Client: The target is a dinitrogenase iron-molybdenum cofactor biosynthesis domain-containing protein from a Desulfurococcaceae archaeon.

Target sequence: MFKLNCLHKPKLLEVRELLRIVFPVNEFRGLQSLIDGEFKNARYLVLVELLEDGSVGELSYVEVEDYESPASLVRRKNGGIVICDSIDDFSRAYLLVLGVEVIQGFRGTVKEGLEKYLKGELTPPYPETLQEDGV

Starting minibinder: QRKLVFRFGGEDLVSEENSDDSRSFSLEGETVTVPKSVIEEPDFEDKLSSKFNEKAKELGASADDKFDKAFIFLRVLAELGGDEKSFAAILRSR

The predicted pose of the binder on its target:
Amino acid sequence: MFKLNCLHKPKLLEVRELLRIVFPVNEFRGLQSLIDGEFKNARYLVLVELLEDGSVGELSYVEVEDYESPASLVRRKNGGIVICDSIDDFSRAYLLVLGVEVIQGFRGTVKEGLEKYLKGELTPPYPETLQEDGV
Amino acid sequence: QRKLVFRFGGEDLVSEENSDDSRSFSLEGETVTVPKSVIEEPDFEDKLSSKFNEKAKELGASADDKFDKAFIFLRVLAELGGDEKSFAAILRSR
Repeated sequence: MFKLNCLHKPKLLEVRELLRIVFPVNEFRGLQSLIDGEFKNARYLVLVELLEDGSVGELSYVEVEDYESPASLVRRKNGGIVICDSIDDFSRAYLLVLGVEVIQGFRGTVKEGLEKYLKGELTPPYPETLQEDGV
Repeated sequence: QRKLVFRFGGEDLVSEENSDDSRSFSLEGETVTVPKSVIEEPDFEDKLSSKFNEKAKELGASADDKFDKAFIFLRVLAELGGDEKSFAAILRSR
């Protein structure tokens, strides 16, 4: 419990993190990690911090243990947004309970997902149906 | 204060954080408020999952009726949050 507190406090940060973005992946390859598949089956969560000035901060990762759901791990790591490919209804609802935004329907690398998010090109998906007013 | 809108089973379940850090969940005009202390309990996910599955089975909800799933989820939140009055209102809205 205590071994990480005082020795790991940021020393040089002028801007505090505003948001932690979470990407579920099956292999950790840094920014090249692939987002593909079901959220509940993720082996790792890639964590990317956004700072108060909107810039990208630290990239890190954590392994999903067999005894803990990926959604529970998002909670423990203070994730604010999950960007994923597919997600089961219960995990999505539980993340909603935690106040975590879920953006589903994205496949690609963490780098691509992050870039699209920062450009405002990833919004919560439209209805799962294919109905669209632009017909 | 960030307002989150999640599609849950084809319905928009709206979640908002309140000034006292409790969280409110709205579906079809019905609202349930859950204290932060309840959400932060270590076993909350397990209780939520267990109760949801129990209620879904008890009410005969089909996997294809996504509105029933969202409604059952809201009902479970009301029960875990200790607000049985909201539970009755949720049933009436059906």

Consultant: All structures and binding outcomes here are computed rather than measured.

Client: What does I39->M do in the binder's first helix?

Consultant: It is predicted to bind worse. Isoleucine rests against the target's V97, and its backbone hydrogen-bonds to the target's R75. With the more flexible methionine, the model cannot place the binder reliably, so the new contacts are unknown.

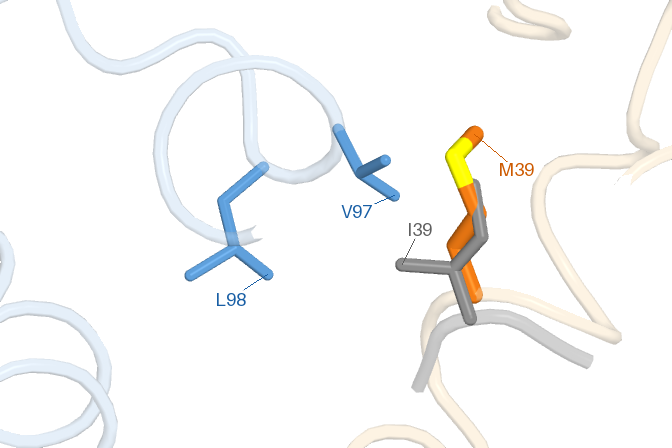
I39->M near the target's V97 and L98, with the old side chain gray, the new one orange and target residues blue. Here and below, any dashes link polar atoms that lie close in one sampled model; the description keeps to bonds found in a majority of the models.

Client: And S49->K, in the second helix?

Consultant: The predicted effect is positive, so it joins the baseline. Both residues touch the target's F90, but lysine's long hydrocarbon stem may cover the ring better. The binder's R7 also gains contact with the target's Y126.

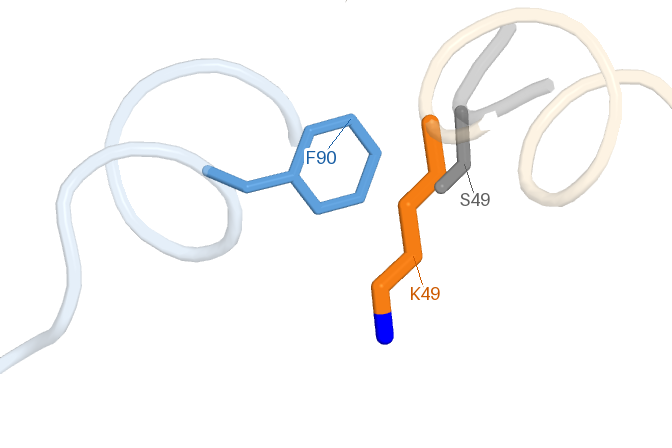
S49->K beside the target's F90.

Client: What about L48->R next door?

Consultant: That variant is far less likely to bind, by the model. Leucine lies against the target's F90, and arginine yields no dependable arrangement. Burying a charge in this hydrophobic patch is a plausible cause.

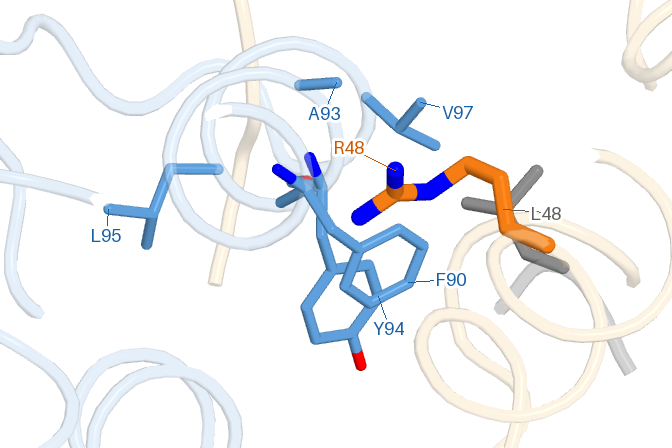
L48->R overlaid on the earlier pose, with the target's F90, A93, Y94, L95 and V97.

Client: How does I39->Y fare?

Consultant: It is computed to be unfavorable. Tyrosine meets the target's V97 just as isoleucine does, so the contacts alone don't explain the loss.

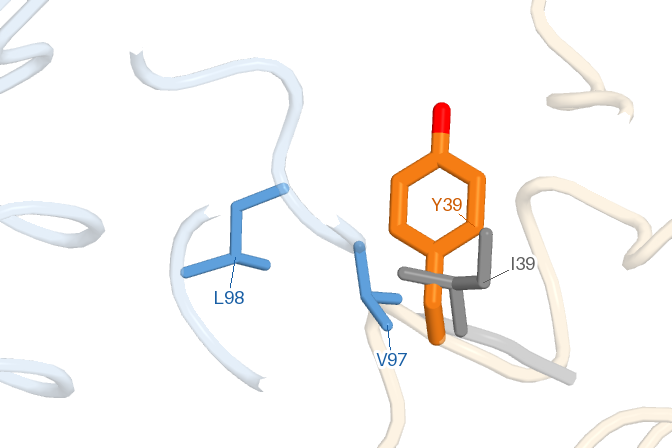
I39->Y near the target's V97 and L98.

Client: And F6->M, on the first strand?

Consultant: This is predicted to bind better and becomes the baseline. Phenylalanine touches the target's R92 and L96; methionine keeps both and adds D89 and A93, perhaps because a flexible chain follows the helix surface more closely. The binder's L4 gains the target's V100, while its R23 loses V97.

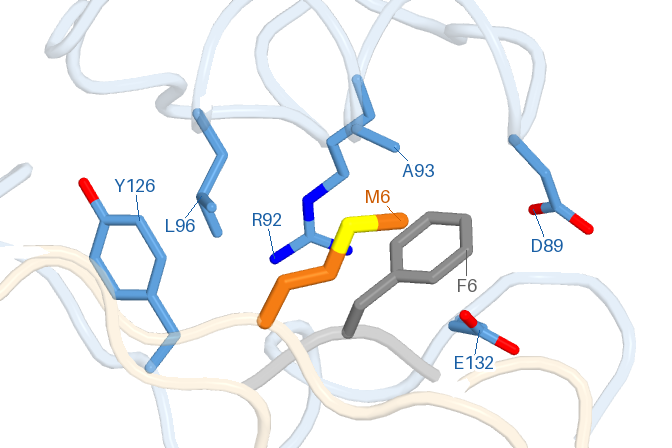
F6->M among the target's D89, R92, A93, L96, Y126 and E132.

Client: What happens with E17->I and F25->T together?

Consultant: The predicted effect is negative. Position 17, on the second strand, has no lasting target contact either way. On the third strand, F25 covers the target's L96 and V97, which threonine only grazes. The binder repositions, and its F44 loses V97 despite gains elsewhere. Reduced hydrophobic cover may be responsible, but neither substitution is isolated.

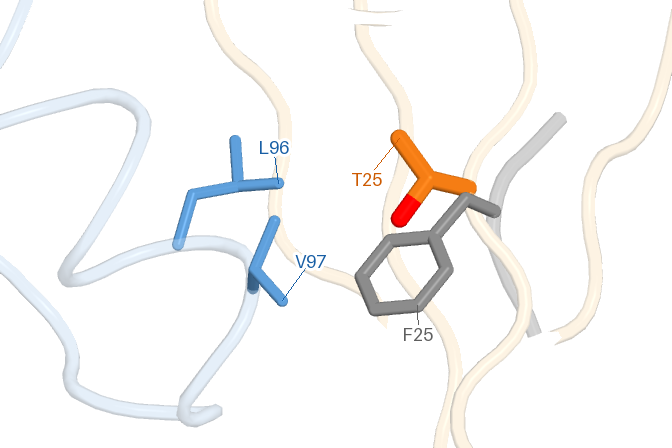
F25->T beside the target's L96 and V97.

Client: And S15->R with D20->V?

Consultant: The pair is predicted to bind worse. S15, on the second strand, touches the target's L96 and hydrogen-bonds to its backbone; arginine holds neither contact. Loop position 20 stays off the interface. The binder settles differently, and its L4 leaves the target's V100 and E101. The lost hydrogen bond is a suspect, though the effects cannot be separated.

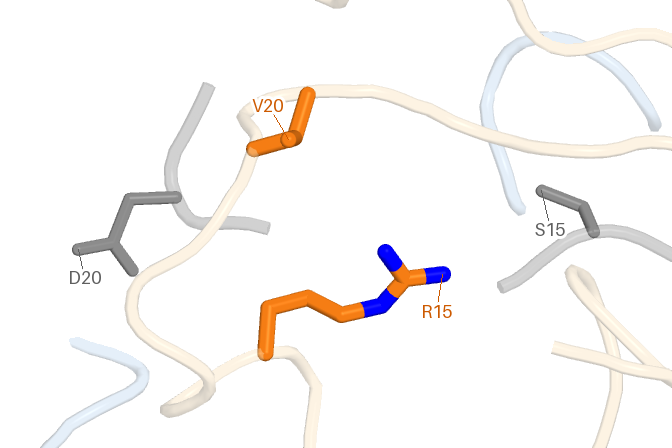
S15->R and D20->V, with the old binder overlaid on the new pose and no target residue near enough to draw.

Client: What does E40->D do in the first helix?

Consultant: Predicted binding is about the same, so the baseline stays. Glutamate only brushes the target's R75, whereas aspartate forms a salt bridge and a backbone hydrogen bond with it. These bring no evident net gain.

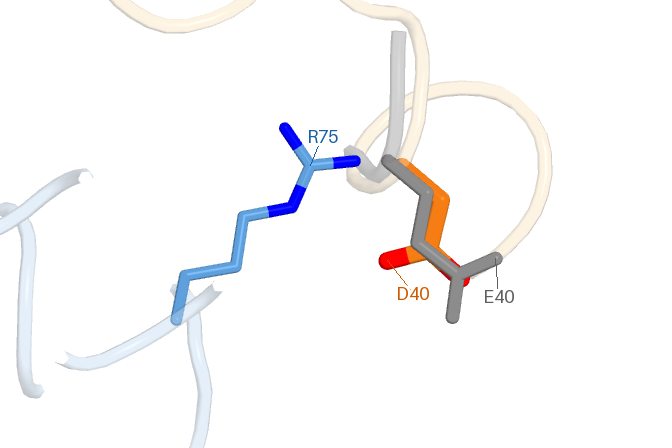
E40->D beside the target's R75.

Client: How about R23->F, on the third strand?

Consultant: By the model, it is less likely to bind. Arginine touches the target's G99, and phenylalanine adds L98, but the binder's F25 loses the target's L96. The new ring may disturb its neighbor's fit.

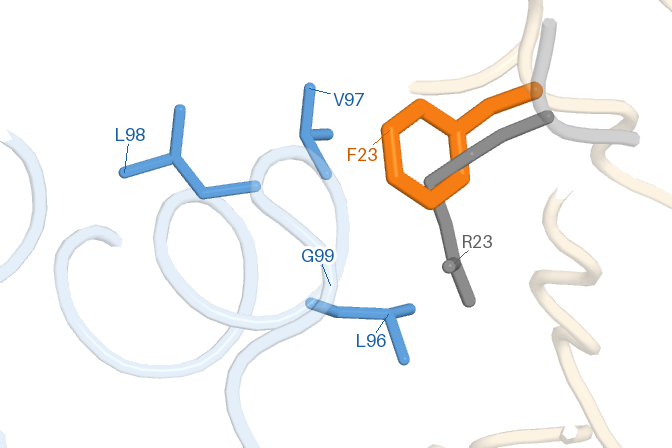
R23->F near the target's L96, V97, L98 and G99.

Client: And I39->E?

Consultant: It is computed to be strongly unfavorable. A charged group replaces the hydrocarbon that meets the target's V97, and no trustworthy complex emerges. Glutamate probably suits these nonpolar surroundings poorly.

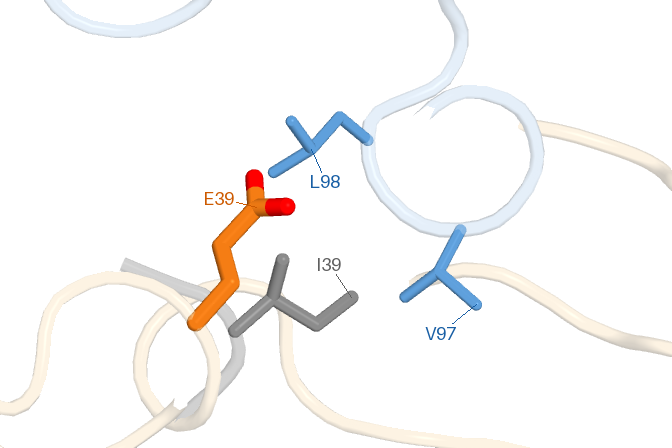
I39->E overlaid on the earlier pose, with the target's V97 and L98.

Client: What of F25->I with G81->A?

Consultant: The predicted effect is positive, and both are carried forward. Isoleucine retains phenylalanine's contacts with the target's L96 and V97. Position 81 stays off the interface, though alanine may steady the third helix. The binder's F52 and F73 gain the target's F90, and its F8 gains D89, while its I39 and E45 each lose a contact. Neither substitution can take the credit alone.

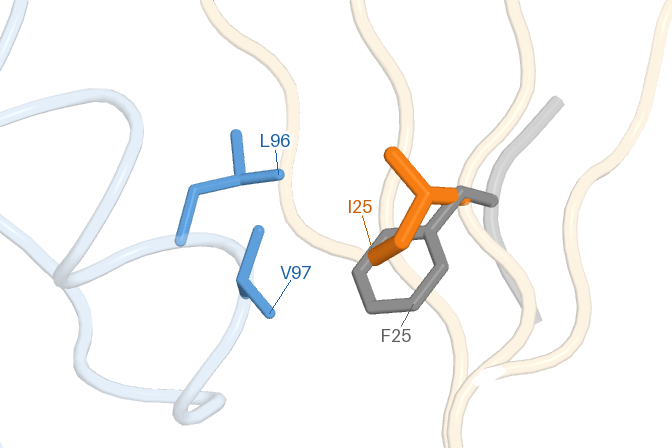
F25->I beside the target's L96 and V97.

Client: What does I39->S do on this baseline?

Consultant: It is predicted to bind much worse. Isoleucine now only skims the target's R75, V97 and L98, yet serine leaves the binder's placement uncertain. Since methionine, tyrosine and glutamate also lose, isoleucine's branched hydrophobic shape may support the binder's local structure as well as the interface.

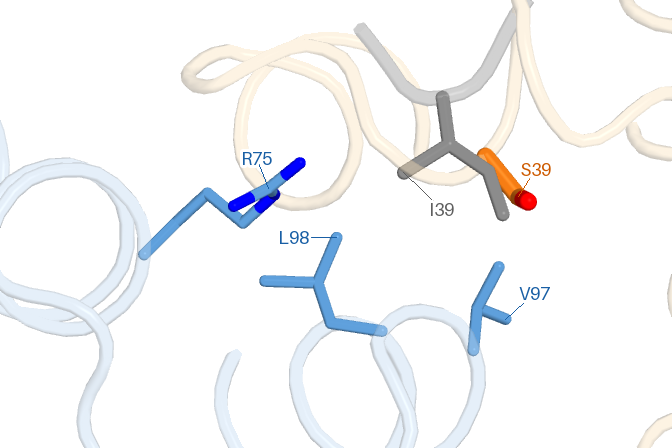
I39->S overlaid on the earlier pose, with the target's R75, V97 and L98.

Client: And L4->V, on the first strand?

Consultant: The predicted effect is neutral, so leucine stays. Valine keeps the contacts with the target's G99, V100 and E101 and adds L96. Either aliphatic side chain seems adequate.

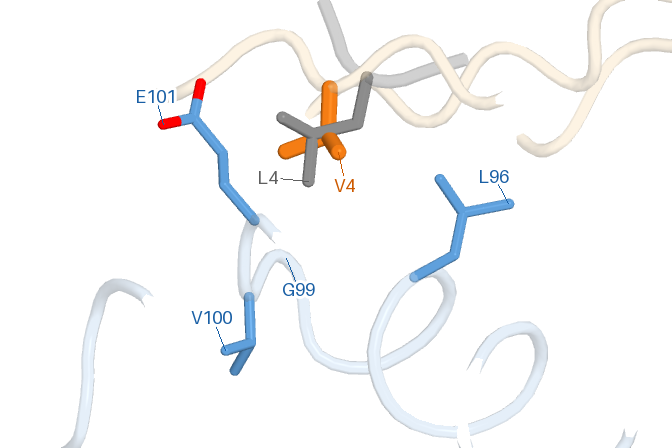
L4->V among the target's L96, G99, V100 and E101.

Client: How does S15->I fare?

Consultant: It is computed to be unfavorable. Isoleucine touches the target's L96 and V97 but lacks serine's hydrogen bond to the L96 backbone. The binder's R23 gains backbone partners on the target, while its L4 and F8 lose contacts. The arginine variant lacks the same bond, which suggests the small hydroxyl matters.

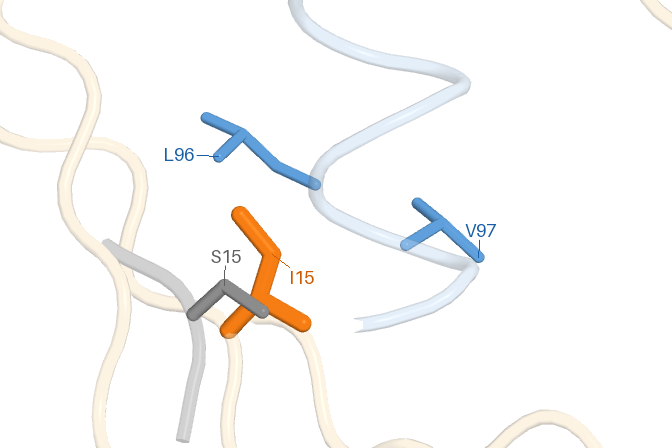
S15->I beside the target's L96 and V97.

Client: What about V5->F with D12->L, on the first two strands?

Consultant: Predicted binding hardly changes, and neither is kept. Valine grazes the target's R92 and L96, while phenylalanine reaches its L130. Leucine at 12 skims L130 too, where aspartate has no stable contact. Hydrophobic bulk toward this target loop appears to add little.

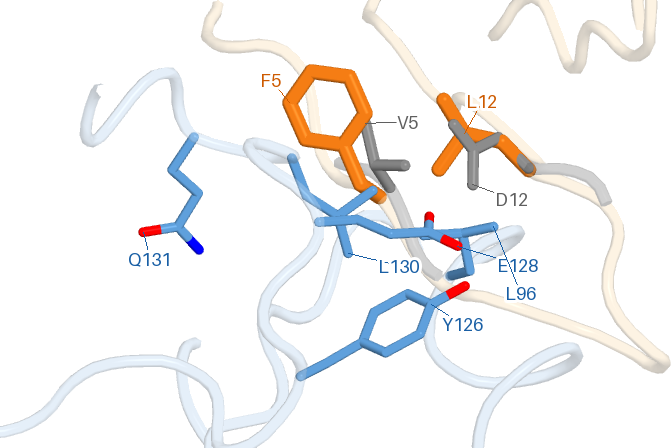
V5->F and D12->L near the target's L96, Y126, E128, L130 and Q131.

Client: And F8->W, on the first strand?

Consultant: This variant is more likely to bind, by the model, and becomes the baseline. Tryptophan preserves phenylalanine's contacts with the target's D89 and A93 and adds a hydrogen bond to D89. Its ring NH can donate a bond that phenylalanine cannot, which probably explains the gain.

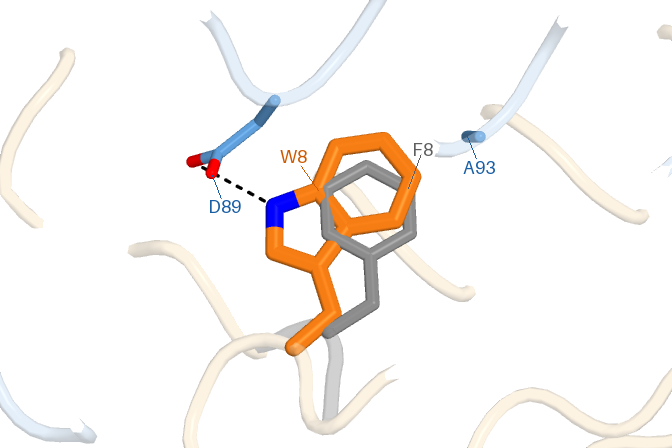
F8->W beside the target's D89 and A93.

Client: What does V5->I do?

Consultant: It is computed to be neutral, so valine remains. Valine now rests against the target's Y126; isoleucine trades that for glancing contacts with R92, L96 and P127. The position seems tolerant.

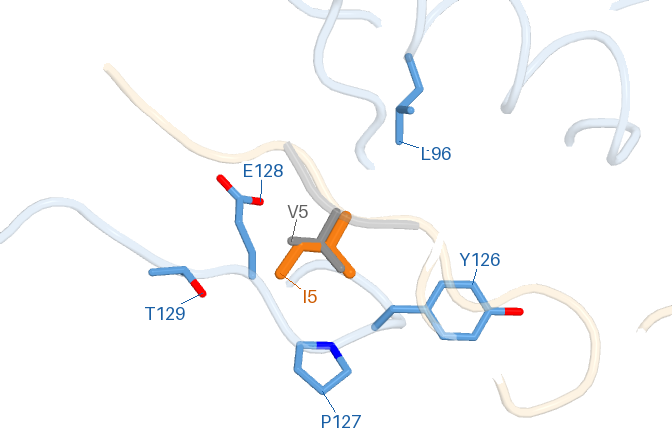
V5->I near the target's L96, Y126, P127, E128 and T129.

Client: And E40->D on the current baseline?

Consultant: Again, predicted binding is about the same, and glutamate stays. Aspartate keeps the backbone hydrogen bond to the target's R75 and adds a salt bridge, but the binder's K66 loses its bridge to the target's D89. The two may offset each other.

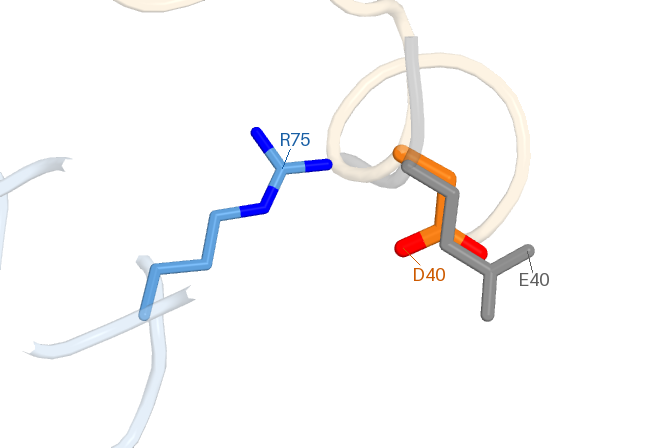
E40->D next to the target's R75.

Client: Which design comes out best overall?

Consultant: The one carrying F6->M, F8->W, F25->I, S49->K and G81->A. It is predicted to bind far better than the start, with a confidently modelled interface.

Final sequence: QRKLVMRWGGEDLVSEENSDDSRSISLEGETVTVPKSVIEEPDFEDKLKSKFNEKAKELGASADDKFDKAFIFLRVLAELAGDEKSFAAILRSR

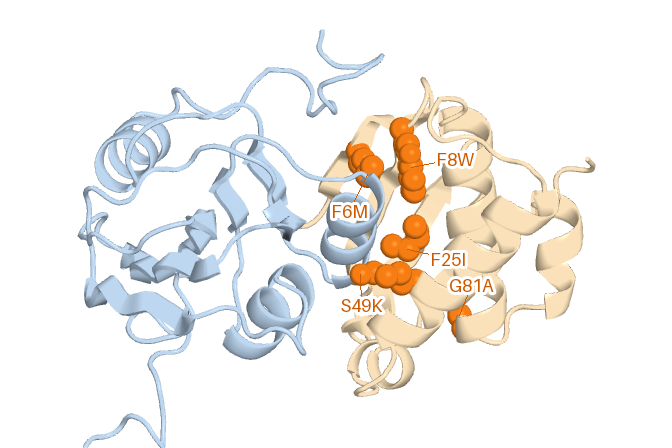
The whole final complex, with the target pale blue, the binder pale orange and side chains that differ from the start as orange spheres.

Client: What does this target want from a binder?

Consultant: The predictions favor hydrophobic cover over the target's helix around F90, A93, Y94, L96 and V97. The binder's L48, F52, F73 and long-stemmed K49 surround F90. Its I25, F44, F73 and L77 meet V97, its L13 meets L96, and flexible M6 spans D89, R92 and A93. Leucine or valine serves at binder position 4.

They also favor a few well-placed polar groups: the binder's W8 bonding to the target's D89, and its S15 to the L96 backbone. The binder's backbone at 39 to 41 holds the target's R75, where an extra salt bridge brings no predicted benefit.

The model argues for keeping the binder's I39 and against arginine at 48, phenylalanine at 23 and bulky replacements for S15. Threonine at 25 is suspect too, though it appears only alongside another substitution.